Designing a minibinder for an Fe2OG dioxygenase domain-containing protein

The target is an Fe2OG dioxygenase domain-containing protein from rosids.

Target sequence: MLLLVAALHELDPLYKEFTYSSKISSLILSLGYRRPVIMQSMYIFKQPGIGGEVVPHQDNSFVYTDPTSCTGLWMALEDSTTVNGCLWAIPGSHKNGLVRRFIRGEKGVTFDRPSPSYQQKDFVPIEMKAGSIIAIHGDLIHQSFENLSSKSSHAYSLHVVQTDGCKWAQDNWIQREKMPEPHFVLP

Starting binder: MIKLIQIIDEDPLIFIFKDDDGTEYFIFADSGIIFPDKKNLTKEKLKELNDEFIKSYKKYKKR

Predicted structure:
């Protein structure tokens, strides 16, 4: 089953209204952003027993500025548990910095370093009640498993970067001629 | 016509497809996440991409 990564915050009126709501704007402001840009949004649904594993990663490996500035906002649209594919993270792992980037080189796209090995015992589950939002530091190592329940599991995520003092990296696998309009701008 | 052009055989496992118009599609195989180029992905194109991915993934799994 394929999950479309799309600019839902630009293409769907309901997701646009939610994404630009005062609650989301206040959250982004409280994280210290001065000129945030929402680079992507994702509706995540996991069908029972089929796929949907997101392997251990750091968001700054895929959504990166120089210097790095990505924060993921992940919203549980229903109760998120170890049975239906909740997030897992290595606590404090963001303090060790970014380990690699997915870059566009001359011979195509590649990771600039090999995949690190992670031990599952180092991950803790992040179970959430419906309507809860978690902010994920761009260097935090996190993952999620497939949905083992009998019902579809739903989440919504946003990836936010700073453009005040940060620039979209030129070797980014996502090539952009123009950045999206900032979510807000502090004077 | 969508064609497989690259497999990033790492963690994550990523299949990269390219259409005749130069559009690249990135499929994260473990999650099923698609990252399309900036263009809208029609239902017809999504079906074509899914069919090509399943075909390619079966070949990959066979060794």
């Amino acid at each position: 089953m394929l999950l479309l990564v799309a600019a839902l915050h630009e293409l769907d009126p309901l997701y646009k209204e939610f994404t630009y709501s005062s609650k989301i704007s206040s959250l982004i402001l409280s994280l210290g952003y001065r000129r945030p840009v929402i680079m992507q949004s994702m509706y995540i649904f996991k069908q029972p027993g089929i796929g949907g594993e997101v392997v251990p990663h750091q968001d700054n490996s895929f959504v990166y500025t120089d210097p790095t500035s990505c924060t993921g906002l992940w919203m549980a649209l229903e109760d998120s548990t170890t049975v239906n594919g909740c997030l897992w993270a290595i606590p404090g792992s963001h303090k060790n910095g970014l380990v690699r980037r997915f870059i566009r080189g001359e011979k195509g796209v590649t990771f600039d370093r090999p995949s690190p090995s992670y031990q599952q015992k180092d991950f803790v589950p992040i179970e959430m009640k419906a309507g809860s939002i978690i902010a994920i530091h761009g260097d935090l190592i996190h993952q999620s498993f497939e949905n083992l329940s009998s019902k579809s599991s739903h989440a919504y995520s946003l990836h936010v970067v700073q453009t005040d003092g940060c620039k979209w990296a030129q070797d980014n696998w996502i090539q952009r001629e123009k950045m999206p309009e900032p979510h807000f701008v502090l004077p | 016509m969508i064609k497989l052009i690259q497999i990033i055989d790492e963690d994550p496992l990523i299949f990269i497809f390219k259409d005749d118009d130069g559009t690249e599609y990135f499929i994260f195989a473990d999650s099923g996440i698609i990252f399309p180029d900036k263009k809208n992905l029609t239902k017809e194109k999504l079906k074509e991409l899914n069919d090509e991915f399943i075909k390619s993934y079966k070949k990959y799994k066979k060794r």

All structures and outcomes here come from computational predictions of the interface, and none has been confirmed by experiment.

What does p.Ile14Val do in the binder's second strand? It is predicted to be harmless, and the starting design remains the incumbent, the best so far. Valine still reaches target Phe102 but not Phe111, which binder Glu10 now touches, perhaps compensating.

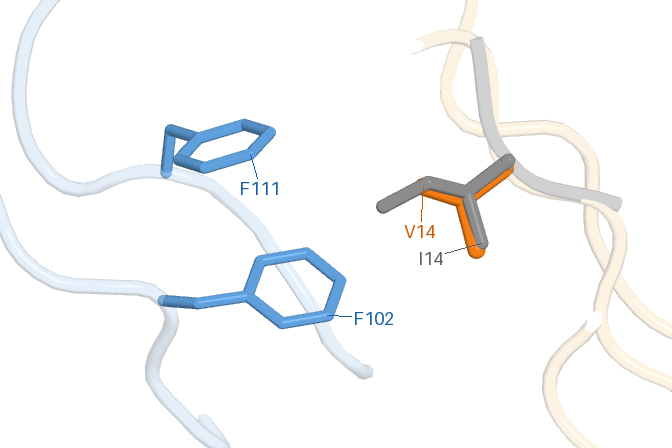
p.Ile14Val, with the old side chain gray, the new one orange, and target Phe102 and Phe111 blue. Throughout, dashed lines are the polar contacts of just the one model drawn; the discussion ignores those that don't recur across predictions.

How do p.Asp11Leu, p.Phe28Ala, p.Ile33Thr and p.Asn50His fare together? Predicted affinity decreases, so the incumbent stays. Binder positions 11, 33 and 50 keep their partners, but alanine at third-strand position 28 loses target Phe62 and Trp173. That missing aromatic packing is a likely cause, though not isolated here.

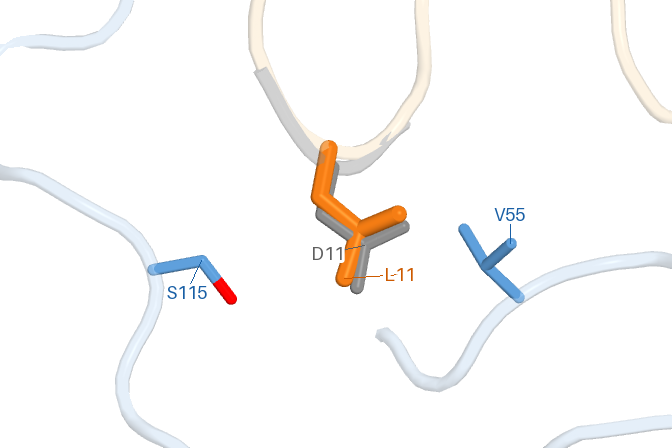
p.Asp11Leu beside target Val55 and Ser115.

What about p.Phe28Met alone? This mutant comes out behind in the prediction and is dropped. Methionine retains target Phe62 but loses Trp173, suggesting that a flexible hydrophobic chain cannot replace a flat ring against these aromatics.

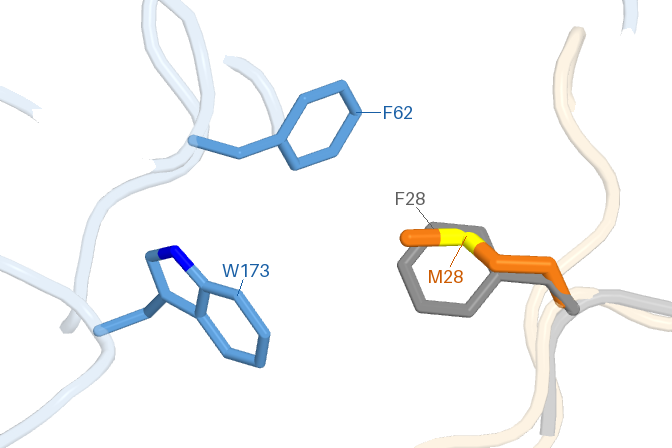
p.Phe28Met with target Phe62 and Trp173.

What follows from p.Gln6Val, p.Pro12Ile and p.Ile34Met? The set is expected to reduce affinity and is not kept. Binder Val6 loses glutamine's hydrogen bond to the target Val109 backbone, while loop residue Ile12 keeps target Val55 but leaves Phe62 and Phe111. New backbone bonds from binder Met34 to target Leu4 and Ala6 apparently do not compensate.

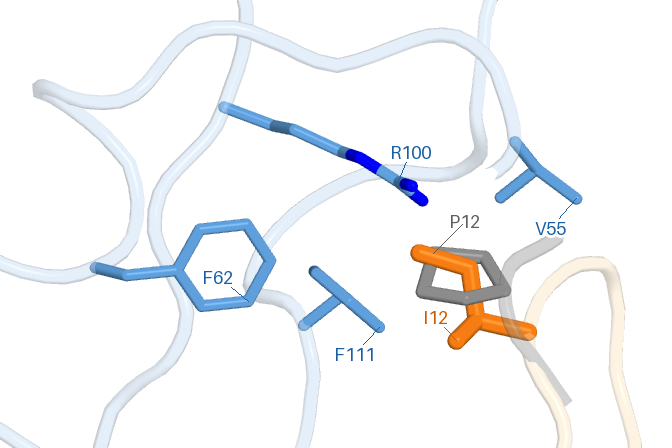
p.Pro12Ile near target Val55, Phe62, Arg100 and Phe111.

How does the binder respond to p.Ile8Met, p.Gly32Ala, p.Asn40His and p.Phe53Val? Predicted affinity decreases sharply, and the incumbent stands. In the binder's first strand, Ile8 lies against target Phe102, Val109 and Phe111; the other replaced residues make little or no contact. The mutant cannot be placed reliably, so the cause remains open.

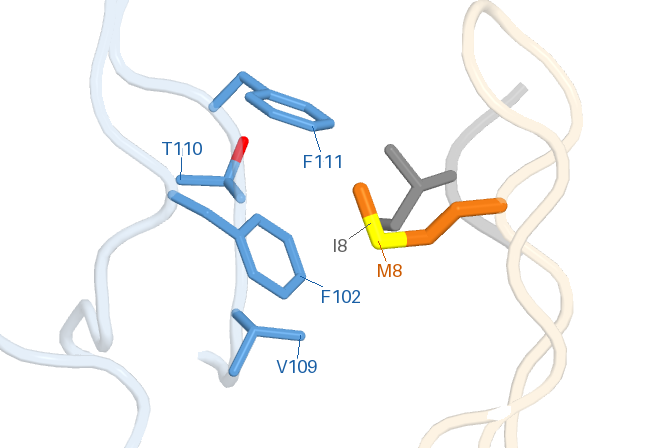
p.Ile8Met with target Phe102, Val109 and Phe111.

What happens with p.Gln6Arg, p.Ile27Leu and p.Phe28Pro? This mutant is expected to be a much weaker binder and is discarded. Its binding position is uncertain. Proline removes the ring that meets target Phe62 and Trp173 and may distort the binder's strand, but the other mutations could contribute.

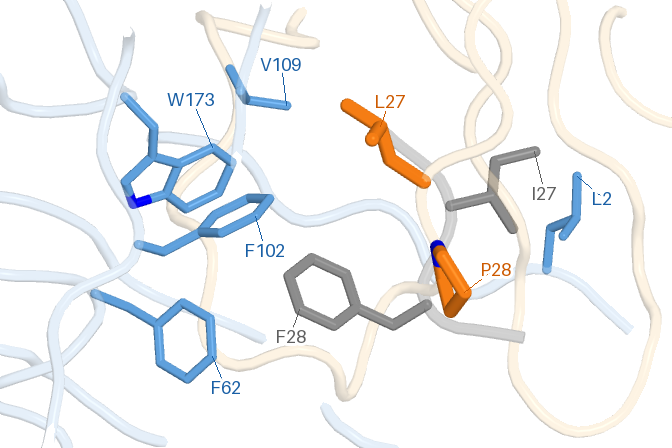
p.Phe28Pro and p.Ile27Leu overlaid on the incumbent's pose, near target Leu2, Phe62 and Trp173.

Where do p.Gln6Asp, p.Pro12Ala and p.Leu41Ile leave the design? It comes out far behind in the prediction, and the incumbent stays. Binder Asp6 loses the bond to target Val109. Binder Ala12 only grazes target Val55 and gives up Phe62 and Phe111. Nearby, binder Ile8 also loses target Phe111, suggesting that the whole patch loosens.

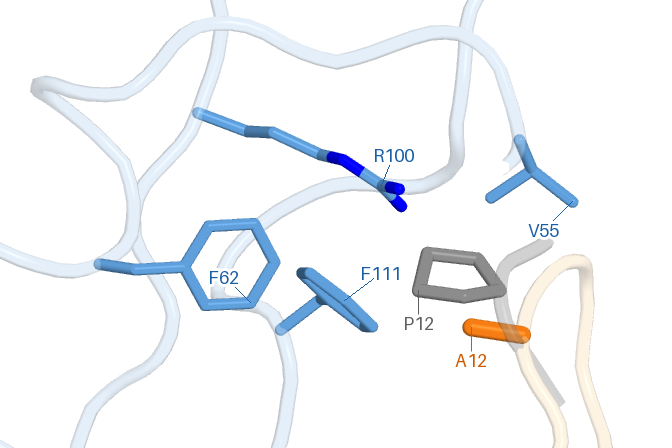
p.Pro12Ala near target Val55, Phe62, Arg100 and Phe111.

What does the loop mutation p.Asp11Asn do? Predicted affinity increases, making this mutant the incumbent. Asparagine keeps the backbone hydrogen bond to target Arg100 and leaves Val55, while neighbouring binder Glu10 gains a backbone bond to target Arg100 and contact with Phe111. A neutral amide may let the loop settle more favorably.

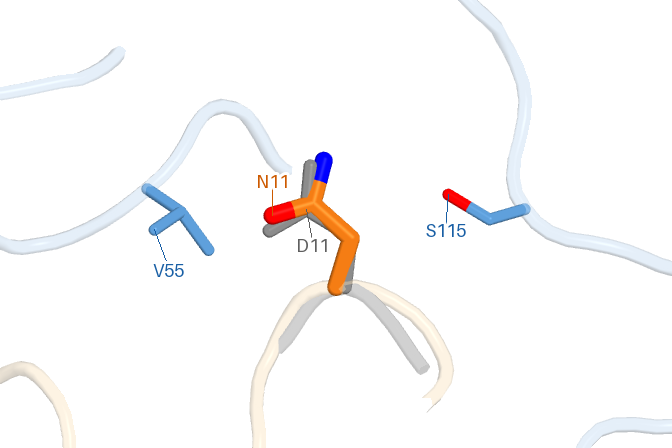
p.Asp11Asn beside target Val55 and Ser115.

How do the strand mutations p.Ile8Val, p.Ile33Phe and p.Phe35Tyr fare? Together they are expected to enhance affinity, and all enter the incumbent. Binder Val8 keeps isoleucine's partners, Phe33 reaches target Leu4 as well as Met42, and binder Tyr35 trades target Gln40 and Met42 for Ile174 while retaining Trp173. The larger hydrophobic surface at 33 may help, though its share is unknown.

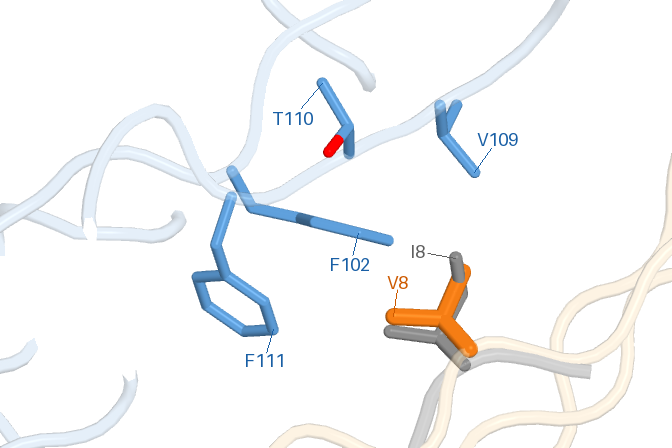
p.Ile8Val with target Phe102, Val109 and Phe111.

What comes of p.Glu10Asp, p.Asp30Gln, p.Gly32Lys and p.Tyr35Phe? This mutant comes out ahead in the prediction and becomes the incumbent. The shorter binder Asp10 forms a salt bridge with target Arg100 and nestles against Pro114 and Ser115. Binder Gln30 removes a negative charge beside target Glu53. Binder Lys32 adds contact with target Met1, and binder Phe35 recovers target Gln40 and Met42. Better charge matching plausibly contributes, but no mutation is tested alone.

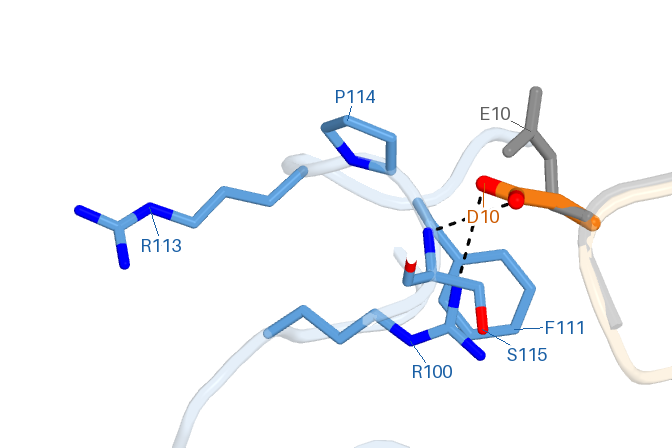
p.Glu10Asp among target Arg100, Phe111, Pro114 and Ser115.

What does p.Asn50Glu do in the binder's helix? Predicted affinity is essentially unchanged, so the incumbent keeps asparagine. The hydrogen bond moves from the backbone of target Met1 to that of Leu3, apparently an even exchange.

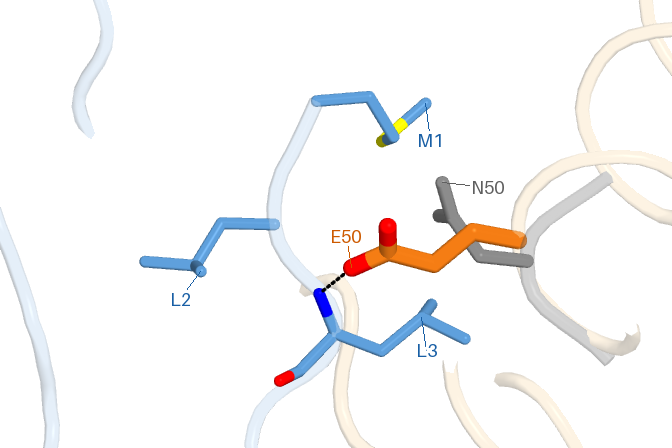
p.Asn50Glu beside target Met1, Leu2 and Leu3.

What about p.Ile14Met, p.Ile34Trp and p.Asn50Leu? The combination is predicted to be very harmful and is dropped. No dependable bound arrangement emerges, so explanations are tentative. Tryptophan may crowd the binder's fourth strand where Ile34 pairs with target Leu4, and leucine cannot make asparagine's side-chain bond to target Met1.

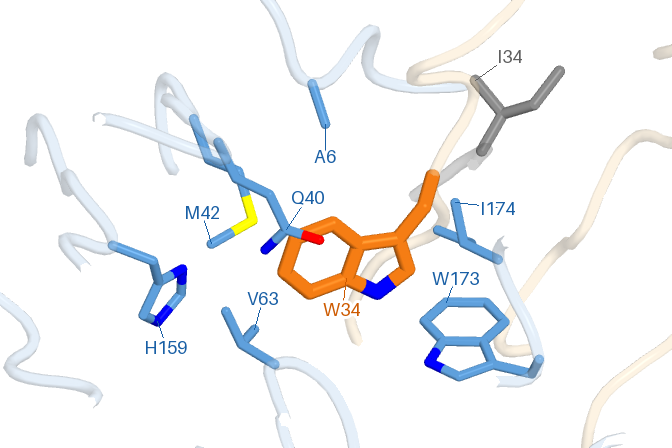
p.Ile34Trp overlaid on the incumbent's pose, near target Gln40, Met42 and Trp173.

How does p.Phe26Ala affect the design? This third-strand mutation is expected to reduce affinity, and phenylalanine stays. The ring spans target Phe102, Val109 and Trp173, whereas alanine reaches only Trp173. Binder Val8 and Asp10 also lose contacts, so the ring may help seat that region.

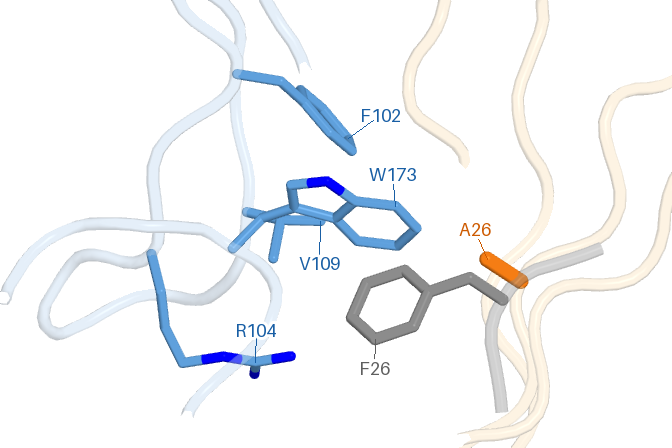
p.Phe26Ala with target Phe102, Arg104, Val109 and Trp173.

What results from p.Val8Ala, p.Phe28Gln and p.Lys32Glu? Predicted affinity decreases greatly, leaving the incumbent in place. The modelled complex is too uncertain to read new contacts from. Shrinking binder Val8 and making Phe28 polar would plausibly leave the target's aromatic residues poorly covered.

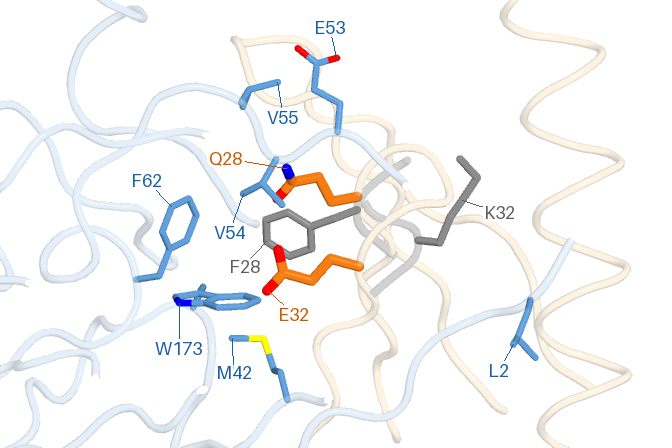
p.Lys32Glu and p.Phe28Gln overlaid on the incumbent's pose, near target Glu53, Phe62 and Trp173.

How do p.Asp10Gln, p.Pro12Phe and p.Phe35Leu fare? The mutant comes out about level in the prediction and is not adopted. Binder Gln10 loses the salt bridge but hydrogen-bonds to target Thr110 and the Phe111 backbone. Binder Phe12 keeps proline's partners and adds target His57, while binder Leu35 holds only target Met42 and Trp173. Gains and losses may cancel.

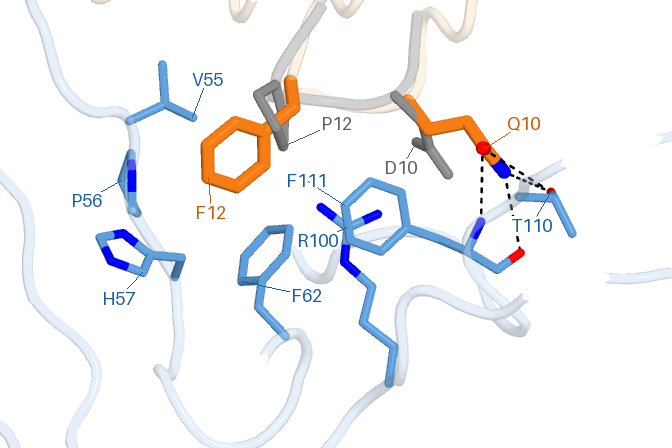
p.Asp10Gln and p.Pro12Phe with target His57, Phe62, Arg100, Thr110 and Phe111.

What do the loop mutations p.Asp10Val, p.Ser31Trp and p.Lys39Arg do? The result is expected to be a far weaker binder, so the incumbent stands. Binder Val10 loses the polar links to target Arg100 and Ser115, binder Trp31 loses serine's backbone bond to target Glu53, and binder Arg39 brings positive charge near target Arg176. Any of these could contribute.

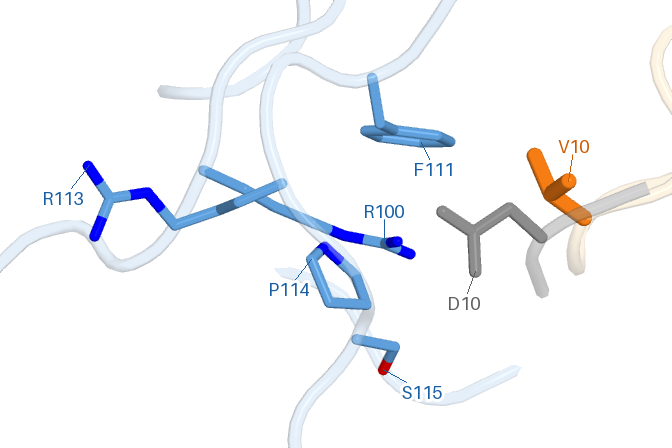
p.Asp10Val among target Arg100, Phe111, Pro114 and Ser115.

What does p.Lys39Tyr do alone? It is predicted to be harmless but does not displace the incumbent. Tyrosine leaves target Leu11 for Ala7 and Arg176, suggesting that this binder position can change partners at little cost.

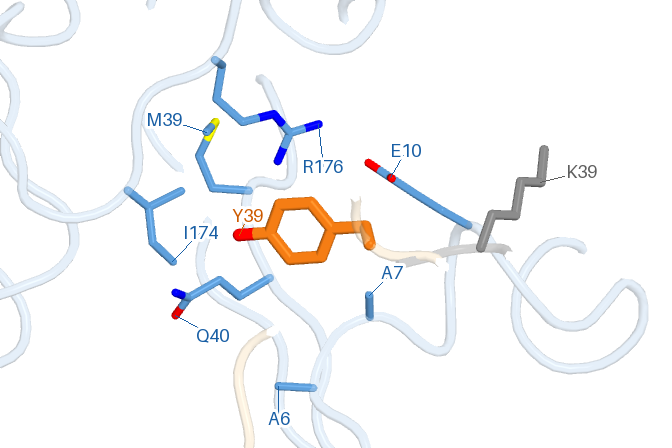
p.Lys39Tyr, with the incumbent overlaid on the mutant's pose, near target Ala7 and Arg176.

The best design overall carries p.Ile8Val, p.Glu10Asp, p.Asp11Asn, p.Asp30Gln, p.Gly32Lys and p.Ile33Phe. It is expected to be a much stronger binder than the starting design, and its interface is modelled with confidence.

Final binder: MIKLIQIVDDNPLIFIFKDDDGTEYFIFAQSKFIFPDKKNLTKEKLKELNDEFIKSYKKYKKR

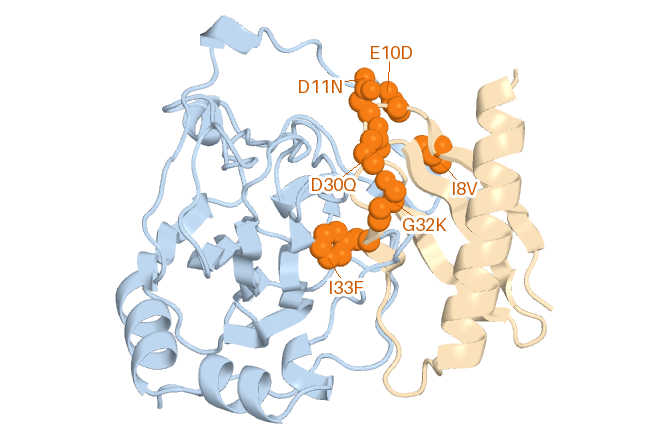
The final complex, with the target pale blue, the binder pale orange, and side chains that differ from the start as orange spheres.

The predictions favor a hydrophobic binder face over target Phe62, Phe102, Val109, Phe111 and Trp173. Aromatic rings at binder positions 26 and 28 have the clearest support, since replacing either alone lowers predicted affinity. Valine or isoleucine serves at binder positions 8 and 14, and proline or phenylalanine at 12 maintains contact with the target's aromatics. Binder Phe33 and Phe35 cover target Met42, while the backbone of binder residues 32 and 34 pairs with target Leu4.

Around that face, the predictions favor binder Asn11 and, on evidence from combined mutations, a polar residue such as Asp10 by target Arg100, a neutral Gln30 by target Glu53, and a retained Gln6 bonded to target Val109. They disfavor shrinking the central rings, and mutants that strip hydrogen bonds or packing from the binder's loops without replacement. Proline at binder position 28 and tryptophan at 31 or 34 also merit caution, although each appears only alongside other mutations.